# Editing a minibinder against porphobilinogen deaminase

The target is porphobilinogen deaminase from Mycobacteriales, possibly a single domain of it.

Target sequence: MECRSGDTELISVLSELDDADTRAAVTAERILLAELEAGCSAPVGAIAEVVESIDEDGNVFEELSLRGCVATLDGSDVIRASGIGTPDRAADLGVSVAAELFELGARELLVERGSEE

Starting binder sequence: QLIVIDIEIRAKNDLPLEEIVRITRAEARRRGLHWRILYKRERLPDGRILIRAEIMFGEPGRPFHRREIERQ

Modelled complex:
């Protein structure tokens, strides 16, 4: 049986079943990059992934892992920060990791590049 | 302060993950550190399980994973 192109409502519902973990990871990455106000030429990175986590009490649960970095163009300084949080609060994780990068001095790296022209 | 070890294992079942937990707990106790393991599992076409794990050791009482700073 062919899937009819006019069944857009069903396709939309099925598409929302698409990988929620991917949406959470993308959200965290996008928020982190937005908080850094990264331009086209800024050497910044963000990588997030939903993973399983085991704590010291033996509990197993899902977590969102986010790693961020800011570097100078020549790579002489690299500031990295990472954090973990719940997937349903992906945006908060993005803001939190950005804040950690700023505490480490990322703003100075970003401003230096933008103001040297 | 934060020690991170990445490992990748292809196995018939989840027993290697249980062994990783056992070794991690013992090593953390020996060093006086607390620990967390992040991992993903996927089934390979041949029926084996690929286990990718990130093992973390950190100072007790400090935020885990929130301030991992590296300067080169």
């Amino acid at each position: 049986m062919e899937c009819r192109s006019g069944d857009t409502e069903l396709i939309s519902v099925l598409s929302e079943l698409d990988d929620a973990d991917t949406r959470a990871a993308v959200t965290a990455e996008r928020i982190l990059l937005a908080e850094l106000e990264a331009g086209c030429s800024a050497p910044v990175g963000a990588i997030a992934e939903v993973v399983e986590s085991i704590d010291e009490d033996g509990n197993v649960f899902e977590e969102l892992s986010l790693r961020g970095c800011v570097a100078t163009l020549d790579g002489s300084d690299v500031i990295r920060a990472s954090g973990i949080g719940t997937p349903d609060r992906a945006a908060d994780l993005g803001v939190s990791v950005a804040a950690e990068l700023f505490e480490l001095g990322a703003r100075e790296l970003l401003v230096e590049r933008g103001s040297e022209e | 302060q934060l020690i991170v070890i990445d490992i990748e294992i292809r196995a018939k079942n989840d027993l290697p993950l249980e062994e990783i937990v056992r070794i991690t707990r013992a090593e953390a106790r020996r060093r006086g550190l607390h620990w967390r393991i992040l991992y993903k599992r996927e089934r390979l076409p041949d029926g084996r399980i690929l286990i990718r794990a990130e093992i973390m050791f950190g100072e007790p009482g400090r935020p885990f994973h929130r301030r991992e700073i590296e300067r080169q």

All structures and binding effects described here are computed predictions rather than laboratory measurements.

## The binder's second and fourth strands

Compared with the starting binder, which is the first baseline, R25Y, R36I, K40F and R66K together produce much looser predicted binding. The variant has no reliable pose, so its contacts cannot be read. In the baseline, the binder's Arg36 and Lys40 form salt bridges with the target's Glu63 and Glu49. Hydrophobic replacements cannot pair with these acids, a plausible cost, though no edit is tested alone.

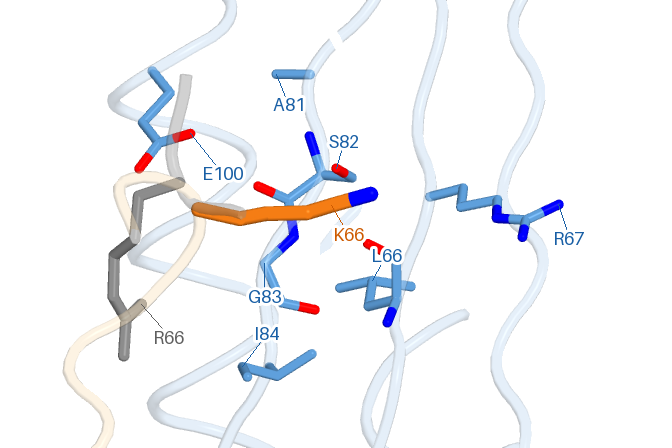
R66K near the target's Ser82 and Ile84, with the variant laid onto the baseline pose, the old side chain gray, the new one orange and target residues blue. Dashes in these pictures mark polar contacts in a single prediction; the discussion ignores those that don't recur across predictions.

With K40D, E68D, I69T and R71L in place, predicted binding falls steeply, and no dependable pose emerges. K40D puts an acid where the binder paired with the target's Glu49, which may cause repulsion. The other edits alter the fourth strand, where the binder's Ile69 rested against the target's Leu104 and its Arg71 hydrogen-bonded to that leucine's backbone.

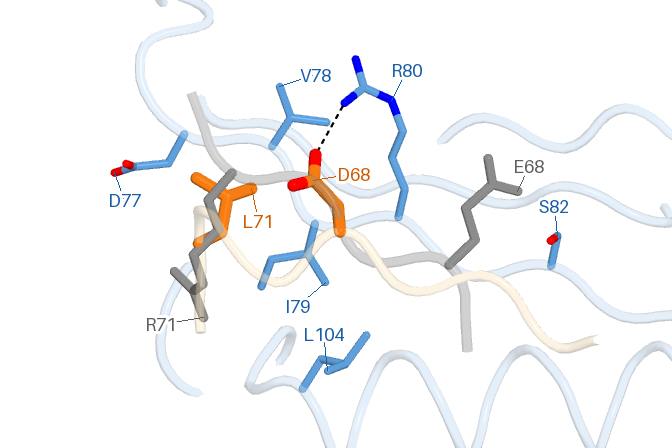
R71L and E68D near the target's Asp77, Arg80 and Leu104.

With H34Y, R36H, L38E and E70I, the target is predicted to be engaged far worse than by the baseline. The placement is uncertain, leaving only the old contacts as clues. The edits remove the charged partners of the target's Glu63 and Arg80, and they put an acid in place of the binder's Leu38, which lay against the target's Val51 and Ser53.

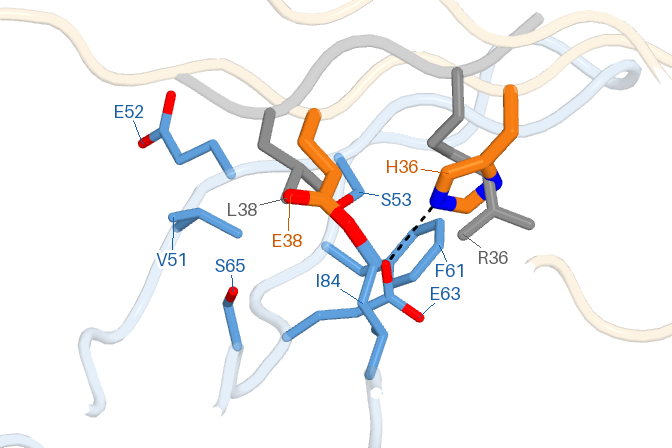
L38E and R36H near the target's Val51, Ser53 and Glu63.

## Around the target's Val78 and Ile79

Carrying I69L, the binder forms a predicted interaction that roughly matches the baseline's. Its Ile69 touched the target's Leu104, whereas Leu69 leans on Ile79. Elsewhere, the binder's Arg36 and Phe64 pick up packing against the target's Phe61 and Ile84. Trading one hydrophobic neighbour for another seems to bring little net benefit, and the edit is not kept.

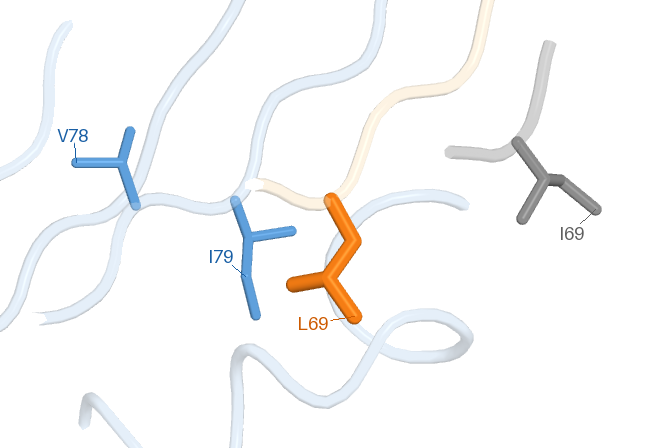
I69L beside the target's Val78 and Ile79, with the baseline laid onto the new pose.

E70Y leaves the modelled interaction essentially undisturbed. The binder's Glu70 formed a salt bridge with the target's Arg80. Tyr70 instead lies against the target's Val78 and makes a backbone hydrogen bond with it, which may offset the lost charge pair. The starting binder remains the baseline.

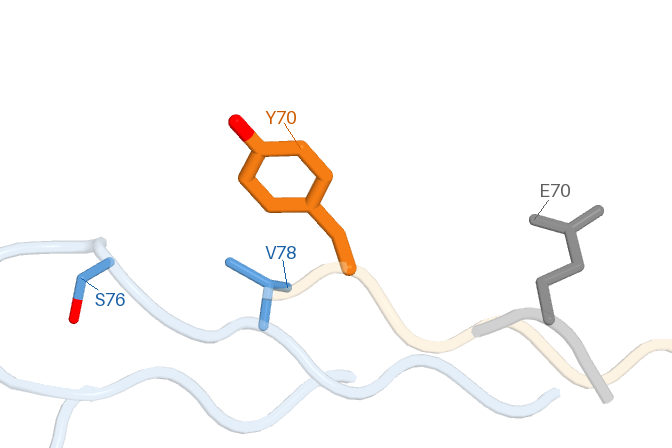
E70Y beside the target's Ser76 and Val78, with the baseline laid onto the new pose.

## Strand pairing at the target's Glu52 and Ser82

With H34E, L38F, Y39E and E68R, the binder is predicted to grip the target far worse, and its position is unresolved. The binder's Tyr39 paired with the backbone of the target's Glu52 and packed against Glu52 and Ile54. Glutamate there gives up the ring and brings like charges together, one possible cause among these edits.

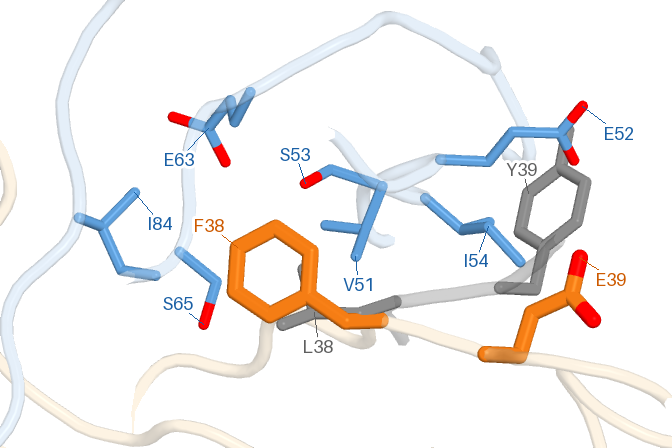
L38F and Y39E near the target's Val51, Glu52 and Ile54.

R36I, R66E, E68N and Q72E produce much looser predicted binding than the baseline, with no trustworthy pose. The binder's Arg36 is again unavailable to the target's Glu63. The edits also make the binder more negative, which may suit this acidic target poorly.

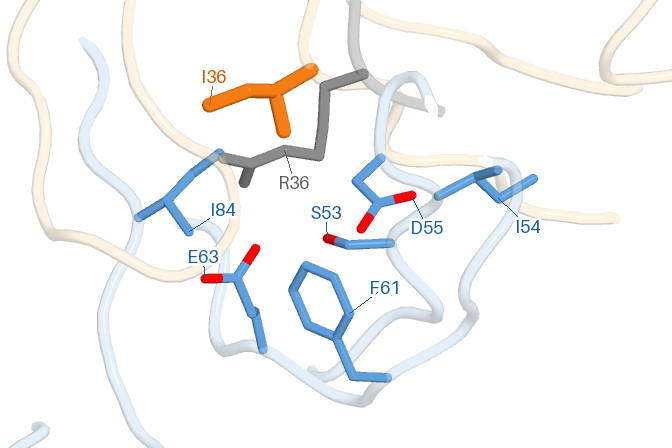
R36I near the target's Asp55, Phe61 and Glu63.

With R66S and R67A in place, predicted binding rises. The binder's Ser66 keeps the backbone pairing that Arg66 had with the target's Ser82 and adds another hydrogen bond to it. The binder's Ala67 gives up a salt bridge to the target's Glu103 but settles against Ala81 and Leu104. Elsewhere, the binder's Leu17, Arg36 and Phe64 gain packing on the target's Ile54, Phe61 and Ile84, respectively.

Small side chains may let the strands fit together more closely, although the two edits cannot be credited separately. Both are carried into the new baseline.

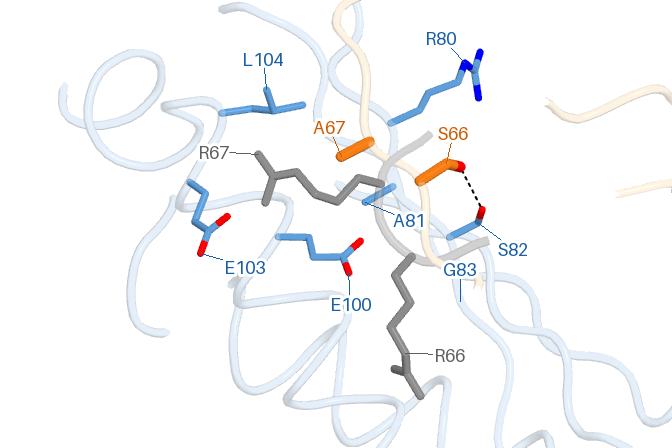
R66S and R67A near the target's Ala81, Ser82, Glu103 and Leu104.

## The surface around the target's Val51, Ile54 and Ile84

With L38F and Y39L, the target is predicted to be engaged worse than by the baseline. The binder's Phe38 touches the target's Val51, Ser53 and Ile84, as leucine did. Its Leu39 retains the packing and backbone pairing but loses tyrosine's additional hydrogen bond to the target's Glu52.

The binder's Lys40 and Ser66 gain hydrogen bonds, but its Arg36 leaves the target's Phe61 and Ile84, and its Arg52 loses a salt bridge to the target's Glu49. Either the missing hydroxyl or the bulkier residue at 38 could be responsible.

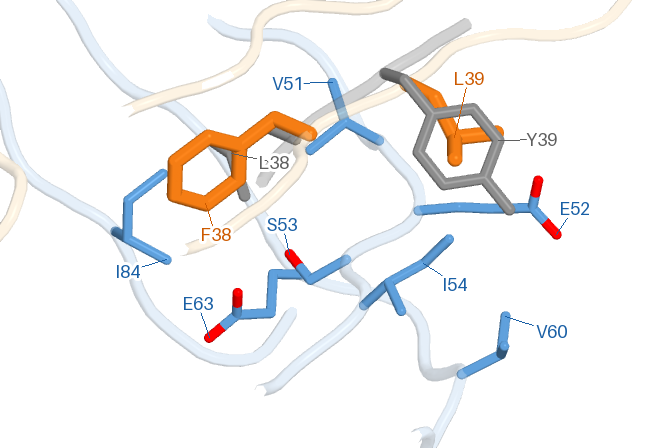
L38F and Y39L near the target's Val51, Glu52, Ile54 and Ile84.

Carrying R36H, I37H, H65F and E70S, the binder forms a far weaker predicted interaction than the baseline and finds no convincing pose. The edits remove its salt bridges to the target's Glu63 and Arg80. Phenylalanine also cannot supply the hydrogen bond from the binder's His65 to the target's Glu100, so several polar contacts are put at risk together.

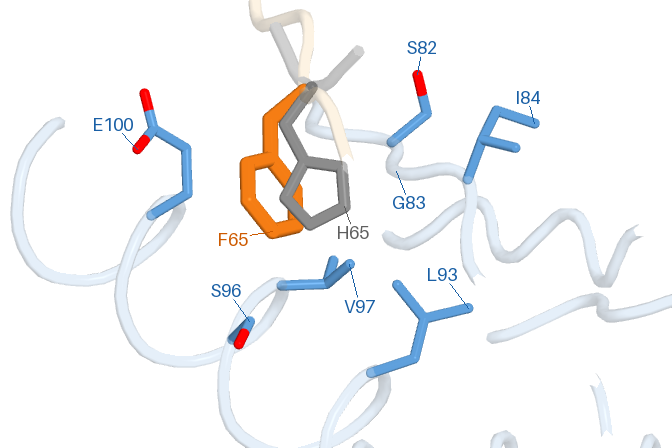
H65F near the target's Gly83, Ser96 and Glu100.

Due to L38K alone, the modelled interaction is severely undermined. The binder's Leu38 packed against the target's Val51, Ser53 and Ile84. Lys38 keeps only Val51 of these and hydrogen-bonds to the target's Ser65. Despite small gains nearby, the binder's Leu17, Trp35 and Arg36 lose contacts along the target's Ile54 to Glu56. A charge on this largely nonpolar patch probably costs more than the new hydrogen bond returns.

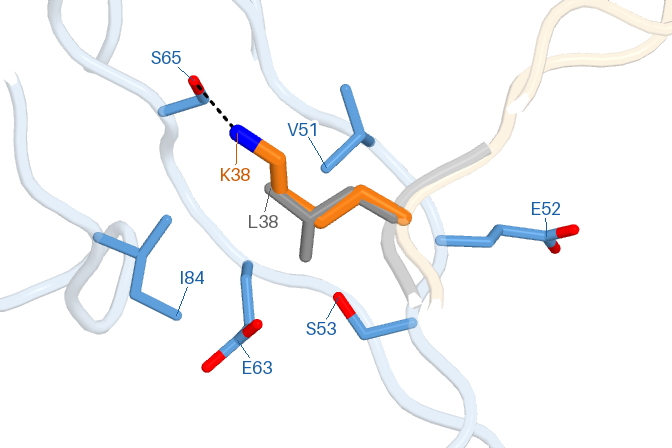
L38K near the target's Val51, Ser53, Ser65 and Ile84.

With W35M and E68Q, the binder is expected to grip the target about the same. Its Met35 still touches the target's Asp55 and Glu56 but lacks tryptophan's contact with Ile54 and the hydrogen bond to the Glu56 backbone. The binder's Gln68 preserves backbone pairing with the target's Arg80. A few contacts disappear elsewhere too, so the contacts do not explain the level result. Neither edit is kept.

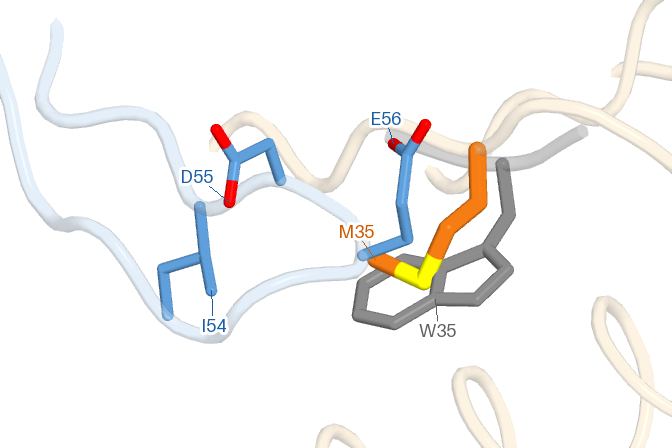
W35M beside the target's Ile54, Asp55 and Glu56.

K40Y, F64K, E68R and E70D produce much looser predicted binding than the baseline, and the pose is again uncertain. The binder's Lys40 can no longer pair with the target's Glu49, and lysine replaces the Phe64 ring that covered the target's Ile84. E68R also brings a positive charge near the target's Arg80. Any of these might contribute.

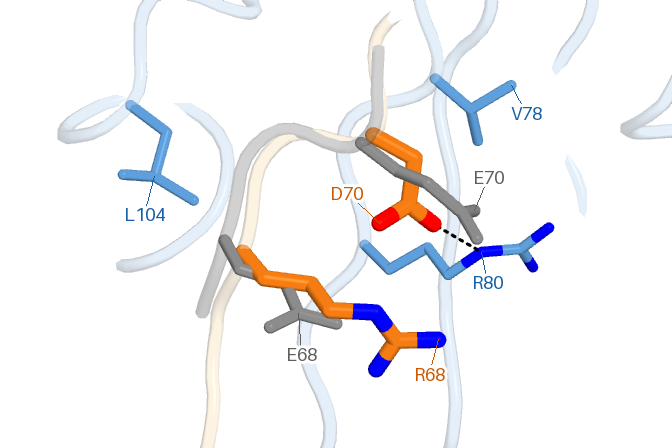
E70D and E68R near the target's Val78, Arg80 and Leu104.

With L33Y and L38N in place, predicted binding drops sharply, leaving no credible pose. The binder's Leu33 sits in a loop without lasting target contact, so suspicion falls mainly on position 38. Asparagine is a polar substitute for a leucine that covered the target's Val51 and Ile84, and the result agrees with L38K.

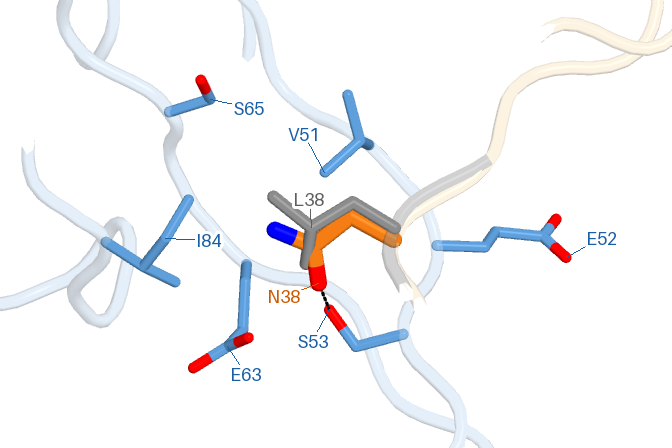
L38N near the target's Val51, Ser53 and Ile84.

## The fourth strand beside the target's Arg80 and Leu104

With E68Y, the target is predicted to be engaged better than by the baseline. The binder's Glu68 paired with the backbone of the target's Arg80 without forming a salt bridge. Tyr68 keeps that pairing and also packs against the arginine, whose long side chain and flat tip can accommodate a ring. This may outweigh the loss of the extra hydrogen bond between the binder's Ser66 and the target's Ser82. The variant becomes the baseline.

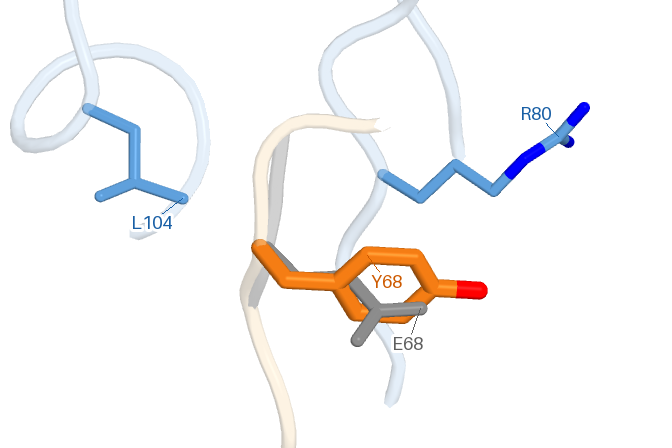
E68Y beside the target's Arg80 and Leu104.

Carrying I69R, the binder forms a predicted interaction on a par with the baseline's. Its Ile69 only grazes the target in that baseline. Arg69 forms a salt bridge with the target's Asp77, lies along Ile79 and hydrogen-bonds to the Leu104 backbone. However, the binder's Glu70 loses its salt bridge to the target's Arg80, perhaps cancelling the gain. The edit is not adopted here.

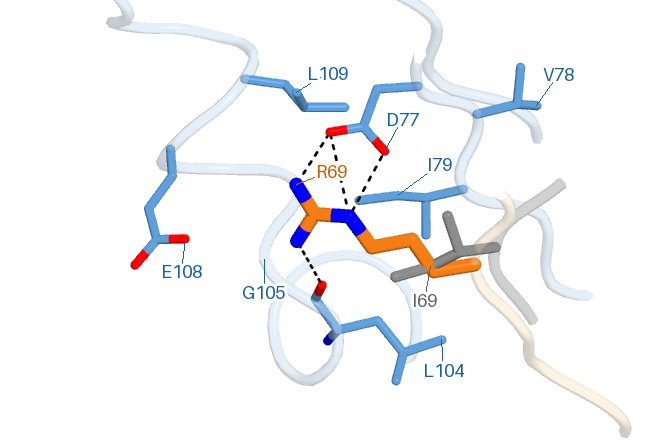
I69R near the target's Asp77, Ile79, Leu104 and Glu108.

Due to L33F and E70L, the modelled interaction is undermined. The binder's Leu33 brushed the target's Glu56, while Phe33 makes no lasting contact. Its Leu70 keeps backbone pairing with the target's Val78 but cannot form a salt bridge with Arg80. Unlike the earlier tyrosine, it adds no packing in return, which may explain the decline, though L33F could share the blame.

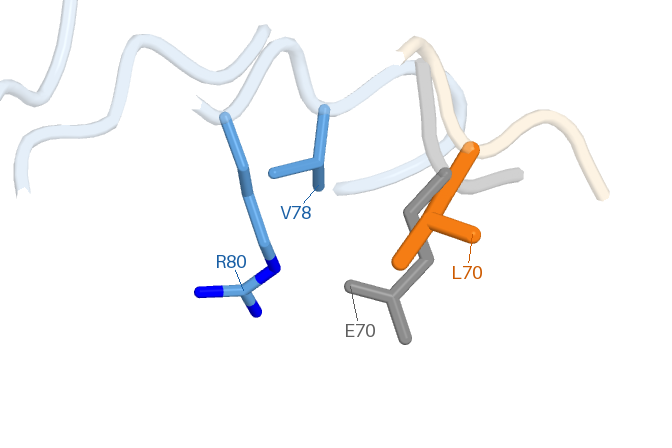
E70L beside the target's Val78 and Arg80.

With E42F, H65S, Y68V and I69R, the binder is predicted to grip the target better. Its Arg69 now forms salt bridges with the target's Asp77 and Glu108, packs against Ile79 and Leu104, and hydrogen-bonds to the Leu104 backbone. The binder's Val68 loses tyrosine's packing on the target's Arg80 but retains the backbone pairing.

The binder's Ser65 keeps the hydrogen bond to the target's Glu100 while shedding histidine's other contacts, and its residue 42 stays off the target. The binder's Ser66 regains its extra bond to the target's Ser82, while its Leu38 loses touch with the target's Ile84.

Since I69R alone made little difference, the gain needs at least one of the other edits. Valine, which favors strands, may help position the arginine, but no variant isolates this. All four edits enter the baseline.

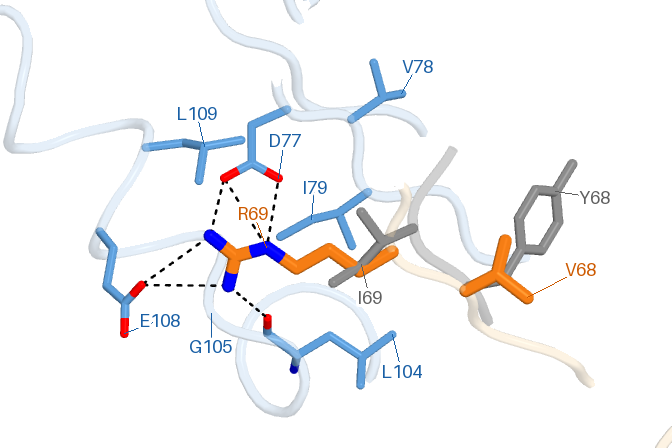
I69R and Y68V near the target's Asp77, Ile79, Leu104 and Glu108.

W35N, A67D, R69Q and Q72T produce much looser predicted binding than the baseline, with no reliable placement. Aspartate puts a charge where the binder's Ala67 met the target's nonpolar Ala81 and Leu104. Glutamine cannot reproduce Arg69's salt bridges, and asparagine offers much less packing surface than the binder's Trp35. Their separate costs are unknown, and the baseline stands.

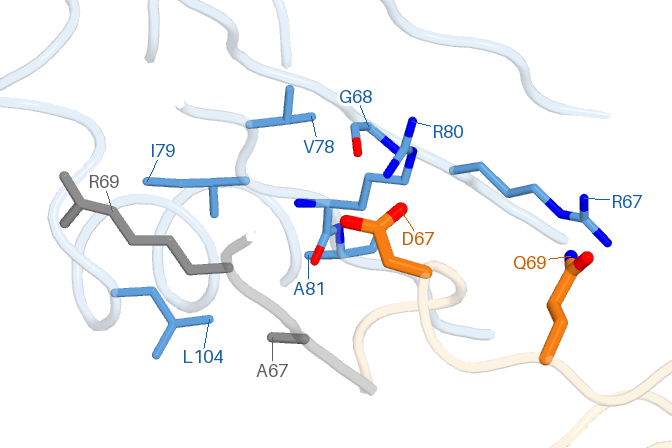
R69Q and A67D near the target's Ile79, Ala81 and Leu104, with the variant laid onto the baseline pose.

## The interface as a whole

The best design carries E42F, H65S, R66S, R67A, E68V and I69R relative to the start. Its predicted binding is far better than the starting binder's, and its interface is modelled with confidence.

Final binder sequence: QLIVIDIEIRAKNDLPLEEIVRITRAEARRRGLHWRILYKRFRLPDGRILIRAEIMFGEPGRPFSSAVRERQ

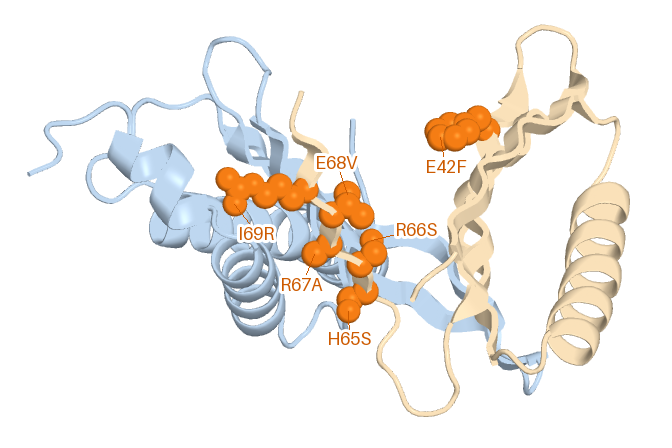
The final complex, with the target pale blue, the binder pale orange and side chains that differ from the start shown as orange spheres.

The predictions favor a binder that pairs with two target strands through its backbone. The binder's Ile37 and Tyr39 pair with the target's Ile54 and Glu52, while its residues 66, 68, 70 and 72 run along the target's Ser82, Arg80, Val78 and Ser76.

On the binder's second strand, the predictions favor leucine at 38, against the target's Val51, with tyrosine beside it at 39. Arginine at 36 and lysine at 40 complement the target's Glu63 and Glu49, though they were only ever replaced alongside other edits. Position 35 appears to accept tryptophan or methionine.

On the binder's fourth strand, they favor small residues: serines at 65 and 66 for the target's Glu100 and Ser82, and alanine at 67 for its Ala81 and Leu104. Tyrosine or valine suits 68. Arginine at 69 reaches the target's Asp77 and Glu108, but helps only in combination. Position 70 appears to need either glutamate for the target's Arg80 or compensating packing, as tyrosine provides.

The predictions argue most clearly against a charged or polar side chain at binder position 38. More tentatively, they disfavor acids facing the target's Glu49 or Glu52, a charge against its Ala81 and Leu104, and the removal of several polar contacts at once.